# A nanobody against a Micromonosporaceae sigma factor

The starting design is a 120-residue nanobody (VHH) that sits with all three of its CDR loops against a sigma factor from Micromonosporaceae, or possibly one domain of that protein.

Target sequence: MTDRYPAPPEGFADFVTARSAALLRSAWLLTGDAGRAEDLLQTVLAGAWRRWSTVVAAGHPEAYLRRALFTTYVSWWRRPVAGRVPGRHATGGHRTR

Starting nanobody: QVKLQQSGGGLVQPGGSLRLSCAASESIFVLSSMGWYRQAPGNQRELVATIGFFGYANYADSVKGRFTISRDNAKNTVYLQMNNLEPGDTAVYYCNLGLRGPGGDKYAYWGQGTQVTVSS

Co-folded model of the target and the binder:
Amino acid sequence: MTDRYPAPPEGFADFVTARSAALLRSAWLLTGDAGRAEDLLQTVLAGAWRRWSTVVAAGHPEAYLRRALFTTYVSWWRRPVAGRVPGRHATGGHRTR
Amino acid sequence: QVKLQQSGGGLVQPGGSLRLSCAASESIFVLSSMGWYRQAPGNQRELVATIGFFGYANYADSVKGRFTISRDNAKNTVYLQMNNLEPGDTAVYYCNLGLRGPGGDKYAYWGQGTQVTVSS
Repeated sequence: MTDRYPAPPEGFADFVTARSAALLRSAWLLTGDAGRAEDLLQTVLAGAWRRWSTVVAAGHPEAYLRRALFTTYVSWWRRPVAGRVPGRHATGGHRTR
Repeated sequence: QVKLQQSGGGLVQPGGSLRLSCAASESIFVLSSMGWYRQAPGNQRELVATIGFFGYANYADSVKGRFTISRDNAKNTVYLQMNNLEPGDTAVYYCNLGLRGPGGDKYAYWGQGTQVTVSS
């Protein structure tokens, strides 16, 4: 890969530096695992990078990011299982078989 | 472009210790993971350890309990402390920097490699 790493949008890096500890804690509360919490947060922040001007224009970037953590987390646990469901047992909790 | 400069390595007897360092030429953004890979002759490059910006580390099973990865974000540097070295740890060790871009695009940078030799 020879592409240059792009510069973050204006204000993004400063915001992340200031808020990342609190956002990481929120991700930890969702996932219960430090590694998954960091992966979740980095995924959400990469998405927000692309939309940063829109996120800032809406007026509440931290609230946006906390919602994005929750919605992304839910999306991760709803994916079809390629082996196992995170934290749940598919055979016991869902009646019908 | 960010450059990765490795240091450390060398020749050590079984049971010995070495510390590898890898410094980035620029400040490392928060959407980053750093790590170490190794490659012995005739083998594919394999993951040894990774560490995220917030300090979460992950290790290959073969090195758990013997190797410790750490990073100093103020110095843009990642370290690998290697204890109780075995002949099977002999390899060229490569530093890796992974960055996530907008929308999750991935960028990877590699250090020049350093030889670790455990003689027995």

Residues are numbered sequentially along each chain, not by an antibody scheme. The binder's CDR1 lies against target helices, reaching Phe12, Val16, Gln42 and Trp49. CDR2 meets the target around Leu24 and Glu38, while CDR3 runs from Tyr5, near the target's N-terminus, to Asp39 and Arg50.

The structures and every effect on binding described here come from computer predictions, not measurements. Each variant is made from, and compared with, the best design so far, called the template. Mutations are always in the binder.

## CDR2 and the target's Glu38

The first variant changes Gly52 to His, where the glycine only grazes target Glu38. Computed binding drops sharply, and the model cannot place the nanobody with confidence. A plausible inference is that this part of the loop has little room for a side chain.

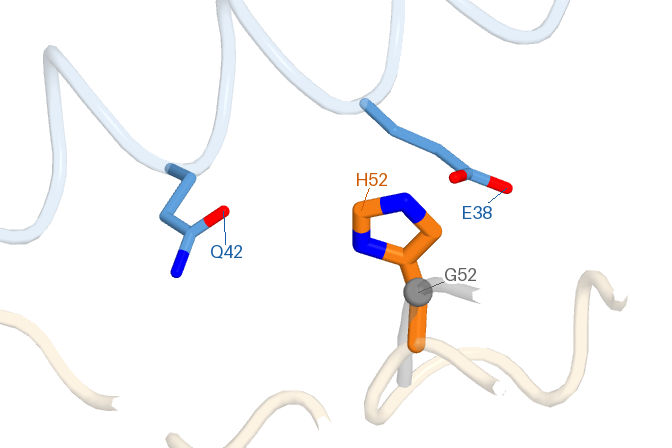
Gly52 to His near target Glu38 and Gln42, with the old side chain gray, the new one orange and target residues blue, as in the other close-ups. Each close-up shows one of several predicted models, with close polar atoms joined by dashes; the text counts only contacts that most of the models share.

Next comes Tyr56 to Ser, replacing a ring that rests on target Ala34 and Gly35. Computed binding goes up, and this variant becomes the template. Ser56 lies against target Glu38 and hydrogen-bonds to it through its backbone. The smaller residue probably lets the loop settle closer to the glutamate.

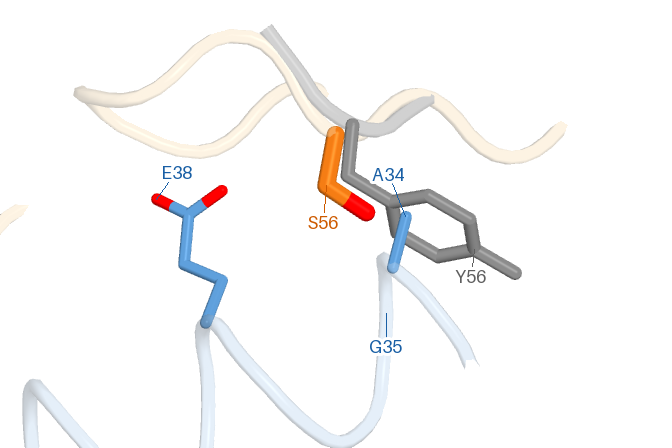
Tyr56 to Ser, with target Ala34, Gly35 and Glu38.

Phe53 to Ile alters a residue whose backbone hydrogen-bonds to target Glu38. The variant is a much poorer predicted binder, with no reliable pose. Although the original contact comes from the backbone, the side chain may still matter for holding the loop in shape.

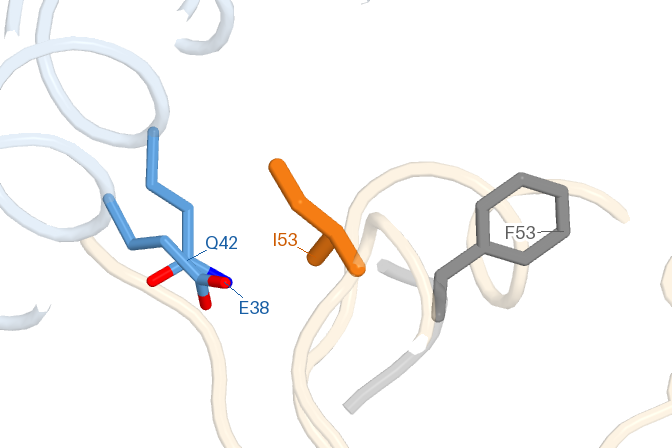
Phe53 to Ile, with target Glu38 and Gln42.

## The loops along the helix from Glu38 to Arg50

Ser33 to Thr and Gly103 to Tyr come together. Ser33 has no steady target contact, while Gly103 makes a backbone-to-backbone hydrogen bond with target Ala46. Computed binding goes up, and both mutations enter the template.

Tyr103 now lies against target Arg50, a pairing that suits an aromatic ring, and Thr33 brushes target Gln42. The binder's Phe54 also gains target Gln42 and Leu45, and its Gly55 gains a backbone hydrogen bond to Glu38, although Val30 loses its backbone bond to Gln42. The improvement cannot be assigned to either mutation alone.

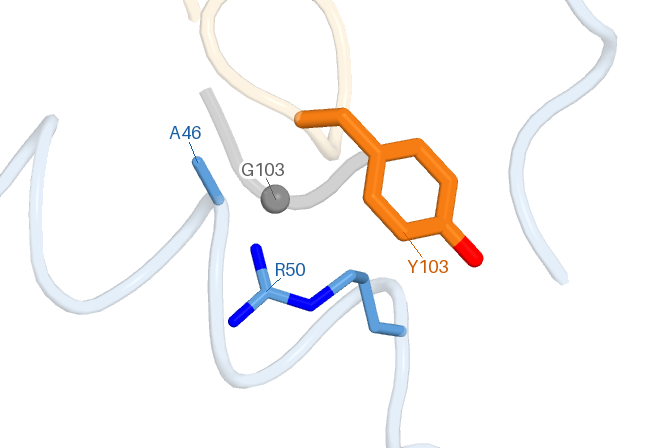
Gly103 to Tyr, with target Ala46 and Arg50.

Arg100 to Leu removes a side chain that forms a salt bridge with target Asp39, hydrogen-bonds to Thr43 and leans on Gln42. Computed binding goes down. Leu100 keeps only the backbone hydrogen bond to target Tyr5, and the binder's Gly55 loses its bond to Glu38. A hydrocarbon side chain cannot satisfy these polar partners, which likely explains the loss.

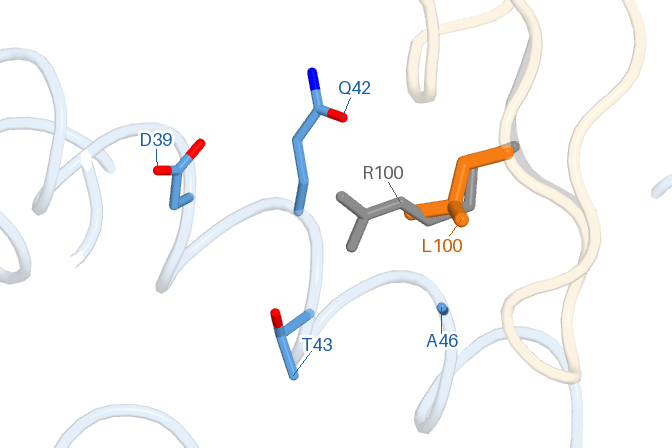
Arg100 to Leu, with target Asp39, Gln42, Thr43 and Ala46.

The next variant pairs Ser32 to Asp with Gly55 to Pro. The old residues make backbone hydrogen bonds to target Gln42 and Glu38, respectively. Computed binding falls steeply. Both bonds disappear, the binder's Ser56 lets go of Glu38, and its Pro102 leaves target Pro6. Proline has no backbone NH to donate, and aspartate brings negative charge toward an acidic stretch of the target, so either could be responsible.

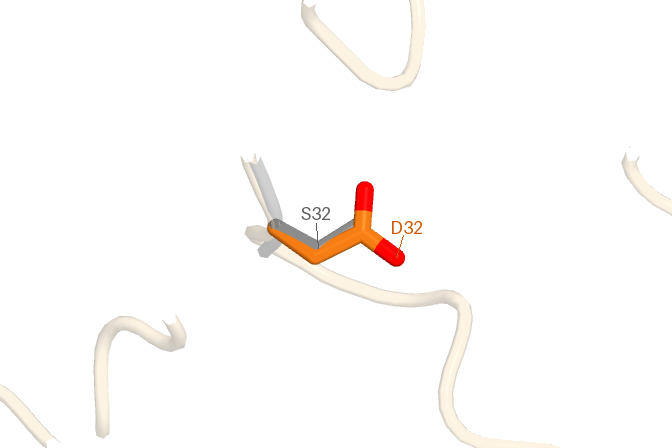
Ser32 to Asp, with the old binder laid onto the new pose and no target residue close enough to be drawn.

Gly52 to Ser, Phe53 to Ala and Phe54 to His are made at once. Gly52 grazes target Glu38 and Gln42, and the backbones of both phenylalanines bond to Glu38. The Phe54 ring fills a largely hydrophobic pocket lined by target Val16, Ser20, Leu24, Glu38, Leu41, Gln42 and Leu45. The result is a far poorer predicted binder that the model cannot dock reliably. Histidine seems too polar for that pocket, but the three effects cannot be separated.

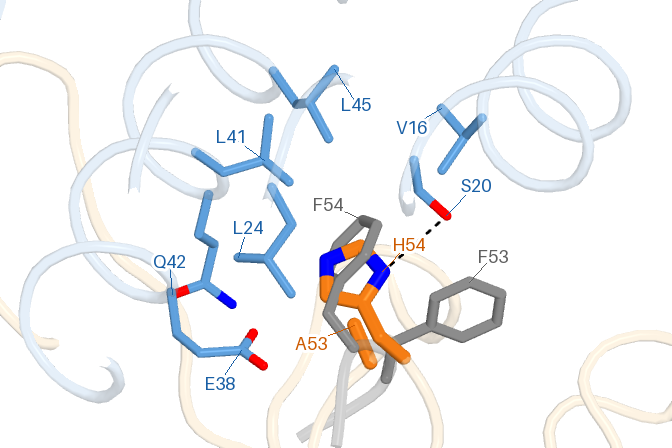
Phe54 to His and Phe53 to Ala, with the target pocket including Val16, Leu24, Glu38, Leu41 and Leu45.

## Around the target's Tyr5

Tyr109 to Val changes a CDR3 residue that only skims target Asp3 and Tyr5. Computed binding goes down. Val109 has no steady target contact, but so little is lost that the contacts hardly explain the result. The tyrosine may help support the loop.

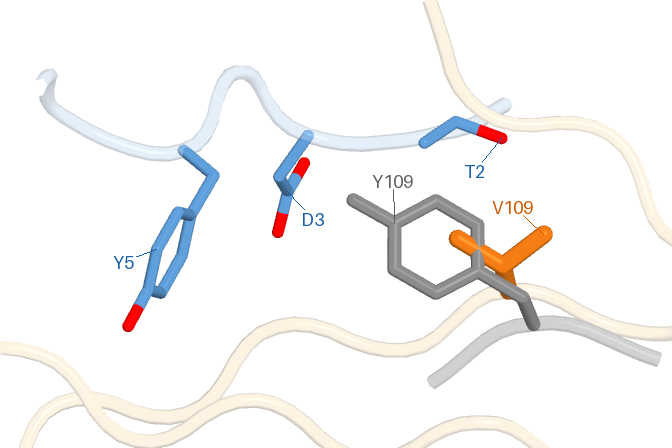
Tyr109 to Val, with target Thr2, Asp3 and Tyr5.

Another variant combines Phe29 to Ser, Asp105 to Glu and Ala108 to Asp. Phe29 nestles among target Tyr5, Pro8, Phe12, Ala13 and Trp49, whereas the other two have no lasting contact. This is a better predicted binder, and all three mutations are carried forward.

Ser29 touches target Tyr5 and hydrogen-bonds to it, Asp108 brushes target Thr96, and Glu105 remains free of the target. The new bond may offset the lost packing, though no mutation is isolated here. Broad contact by a large side chain is evidently not always needed.

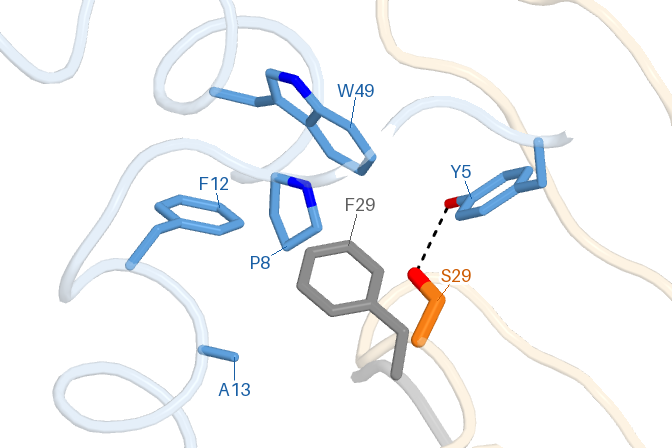
Phe29 to Ser, with target Tyr5, Pro8, Phe12, Ala13 and Trp49.

## The hydrophobic pocket and its surroundings

Gly52 to Ser returns, now with Phe54 to Trp. In the template, the glycine grazes target Glu38 and the phenylalanine fills the pocket. Computed binding goes down by a wide margin.

The pose shifts. Ser52 hydrogen-bonds to target Glu38 and Trp54 to target Ser20, and the binder's Pro102 gains packing against Arg50. However, binder positions 53, 54 and 55 lose their backbone bonds to Glu38, and Ser32 loses its bond to Gln42. Added bulk at either site probably pushes the loop out of its seat.

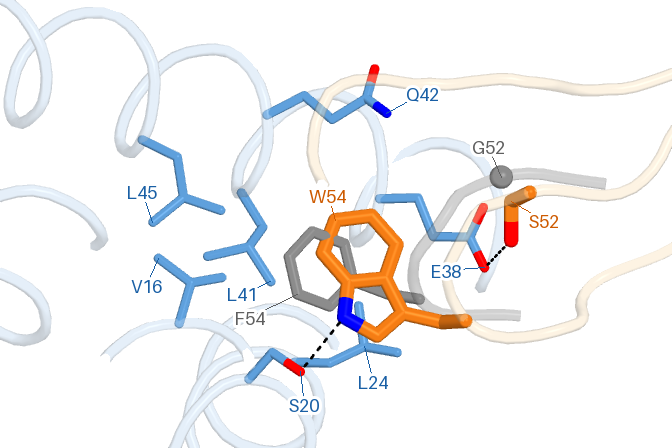
Phe54 to Trp and Gly52 to Ser, with target residues including Ser20, Leu24, Glu38 and Gln42.

Ser56 to Pro is tested with Leu99 to Val. In this template, Ser56 hydrogen-bonds to the backbone of target Ala34 and Gly35 as well as to Glu38, while Leu99 rests on target Tyr5. The variant is a poorer predicted binder.

Pro56 touches target Leu24, Ala34 and Glu38 but makes no hydrogen bonds, and neighboring Gly55 loses its own. Val99 still meets Tyr5. Hydrogen bonds to Tyr5 rearrange, and the binder's Glu26 gains a salt bridge with target Arg4. Weakened bonding around Glu38 is a likely cause, although the valine may contribute.

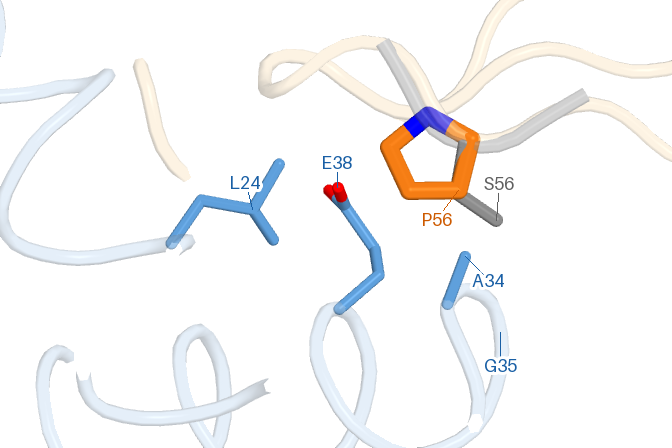
Ser56 to Pro, with target Leu24, Ala34, Gly35 and Glu38.

Val30 to Ile accompanies Gly101 to Asp. Val30 sits against target Val16, and Gly101 lightly touches target Tyr5 and Ala46. Computed binding goes down. Ile30 adds target Phe12 and Asp101 presses against Tyr5 and Pro6, but the pose shifts. The larger side chains may displace the binder more than they fill empty space.

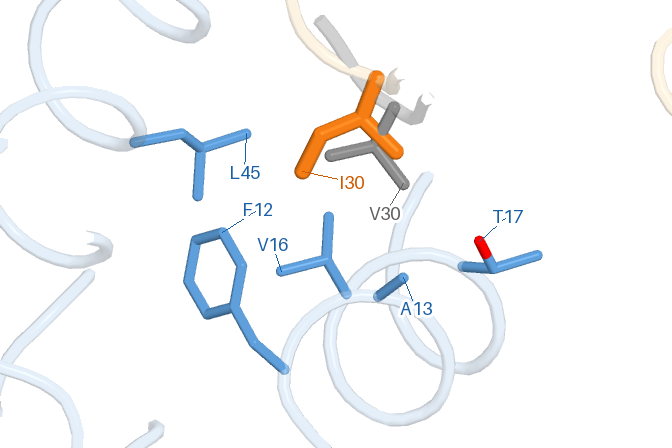
Val30 to Ile, with target Phe12, Ala13, Val16, Thr17 and Leu45.

Leu31 to Pro replaces a side chain lodged among target Gln42, Leu45, Ala46 and Trp49. Computed binding suffers a large drop. Pro31 reaches only Gln42 and Leu45, and the pose moves: the binder's Ser29 leaves target Tyr5, and Val30 trades Val16 for Tyr5. Proline probably both underfills the site and distorts CDR1.

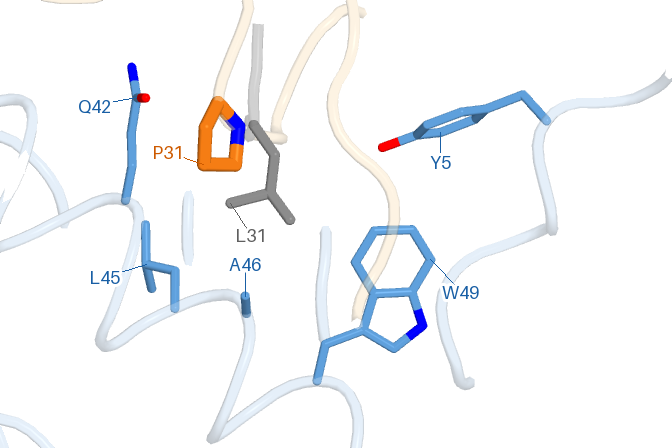
Leu31 to Pro, with target Tyr5, Gln42, Leu45, Ala46 and Trp49.

Phe54 to Met changes the pocket-filling residue on its own. This is a much poorer predicted binder. Met54 keeps its backbone bond and still touches target Ser20, Glu38 and Leu41, but misses Val16, Leu24, Gln42 and Leu45. The hydrogen bonds of binder Gly55 and Ser56 are also disturbed. Hydrophobicity alone seems insufficient, with the pocket favoring the breadth of a phenyl ring.

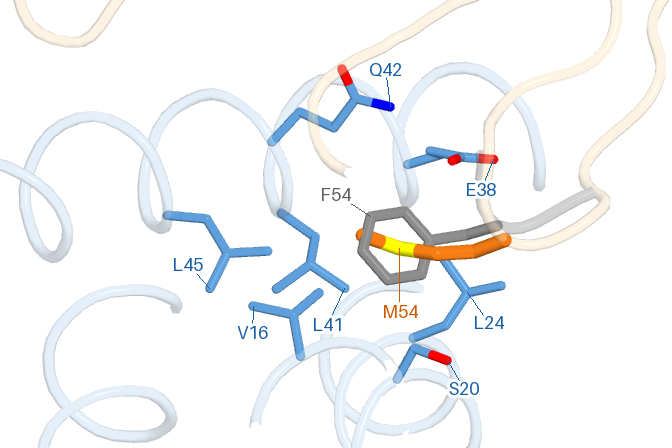
Phe54 to Met, with target Val16, Ser20, Leu24, Glu38, Leu41, Gln42 and Leu45.

## CDR3 together with the other loops

Gly55 to Asp is paired with Tyr109 to Leu. The glycine's backbone bonds to target Glu38, and the tyrosine skims target Asp3 and Tyr5. Computed binding falls a long way. Asp55 keeps the bond and Leu109 has no steady contact, so the contacts say little about why. Repulsion from Glu38 or a strained turn is possible, and replacing Tyr109 has already proved costly with valine.

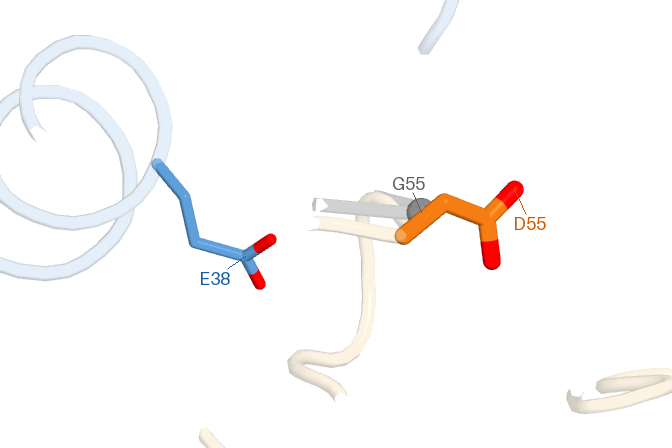
Gly55 to Asp, with target Glu38.

Gly101 to Pro and Pro102 to Asn alter adjacent CDR3 residues. Gly101 grazes target Tyr5 and Ala46, while Pro102 lies against target Pro6 and Trp49, its backbone bonded to Arg50. Computed binding plunges, and no trustworthy pose emerges. Moving the proline likely reshapes the loop while removing a nonpolar partner for Trp49.

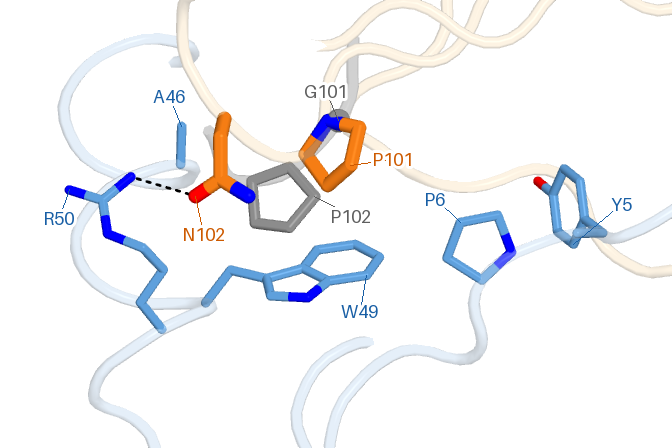
Gly101 to Pro and Pro102 to Asn, with target Tyr5, Pro6, Ala46, Trp49 and Arg50.

Ser32 to Gln comes with Tyr103 to Thr. The serine's backbone bonds to target Gln42, and the tyrosine lies against target Arg50. The pair makes a poorer predicted binder. Gln32 preserves the bond, but Thr103 only brushes Arg50, which now rests against the binder's Pro102. Losing the ring is a reasonable explanation, though the bulkier Gln32 could also matter.

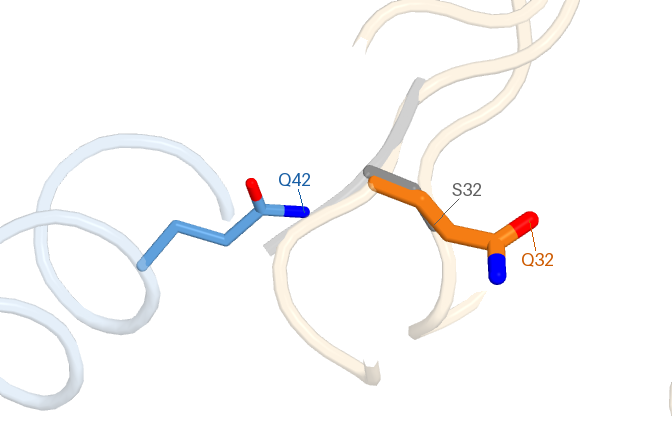
Ser32 to Gln, with target Gln42.

Phe54 to Met reappears alongside Leu99 to Tyr and Tyr103 to His. The old residues contact the target's pocket, Tyr5 and Arg50, respectively. Computed binding goes far down, and the nanobody's placement becomes uncertain. Met54 causes a large loss by itself, so little can be learned about the other two mutations.

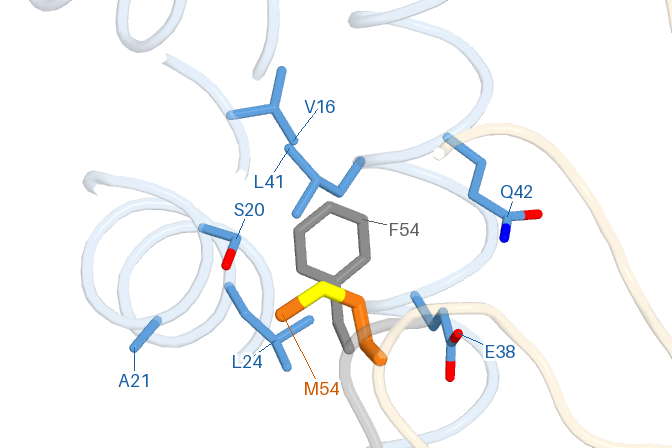
Phe54 to Met, with target residues including Val16, Ser20, Leu24, Glu38 and Leu41.

Phe54 to Leu, Tyr103 to Asp and Lys106 to Pro are introduced together. Phe54 occupies the pocket, Tyr103 leans on target Arg50, and Lys106 has no steady contact. The variant is a far poorer predicted binder.

Leu54 retains target Leu24, Glu38 and Leu41 but leaves the rest of the pocket untouched, and the binder's Ser56 loses its bond to Gly35. Asp103 only grazes Arg50 despite their opposite charges, and Pro106 stays clear of the target. An underfilled pocket fits the methionine result, although all three mutations may contribute.

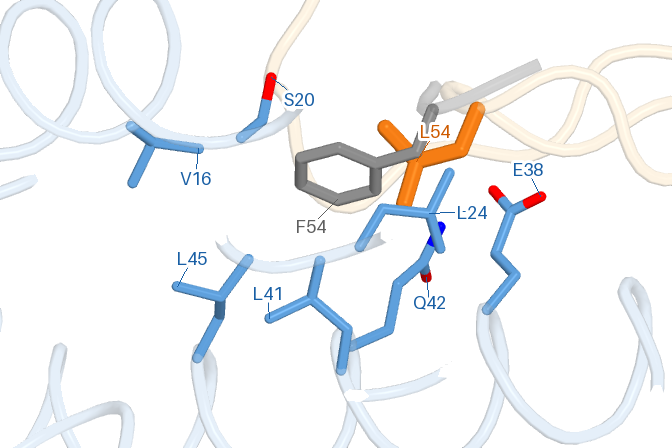
Phe54 to Leu, with target Val16, Ser20, Leu24, Glu38, Leu41, Gln42 and Leu45.

## The whole interface

The best design carries Phe29 to Ser, Ser33 to Thr, Tyr56 to Ser, Gly103 to Tyr, Asp105 to Glu and Ala108 to Asp. It is a much better predicted binder than the starting nanobody, and its interface is modelled with confidence.

Final nanobody: QVKLQQSGGGLVQPGGSLRLSCAASESISVLSTMGWYRQAPGNQRELVATIGFFGSANYADSVKGRFTISRDNAKNTVYLQMNNLEPGDTAVYYCNLGLRGPYGEKYDYWGQGTQVTVSS

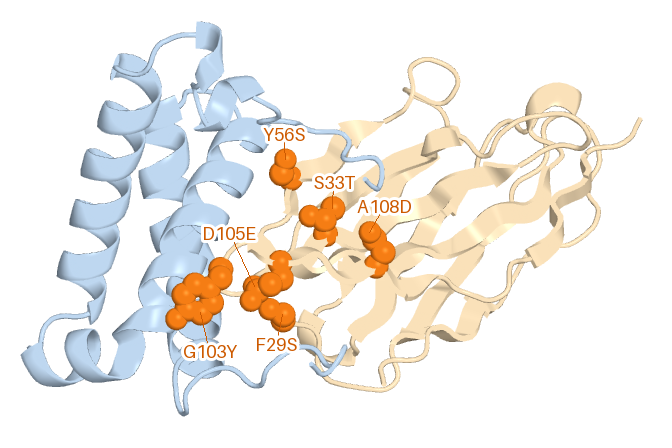
The whole final complex, with the target pale blue, the binder pale orange and the side chains that differ from the start as orange spheres.

In CDR2, the predictions favor phenylalanine at binder position 54 to fill the target pocket around Leu24, Leu41 and Leu45. They also favor backbone hydrogen bonds from positions 53 to 56 to target Glu38, with glycine at 52 and 55, phenylalanine at 53 and a small polar serine at 56.

Elsewhere, they favor hydrophobic Leu31 against target Leu45 and Trp49, and positively charged Arg100 facing target Asp39 and Thr43. Tyr109 is worth keeping despite its light contact. With less certainty, since these positions change only in combination, they favor Ser29 beside target Tyr5, a small Ser32 by Gln42, the Gly101 and Pro102 pair near Trp49, and Tyr103 against Arg50.

The predictions argue against bulk at position 52, smaller or larger substitutes for Phe54, new prolines within the contacting loops and, tentatively, acidic side chains near target Glu38. Extra contacts appear to be a poor trade when they shift the pose or break the backbone bonds around that glutamate.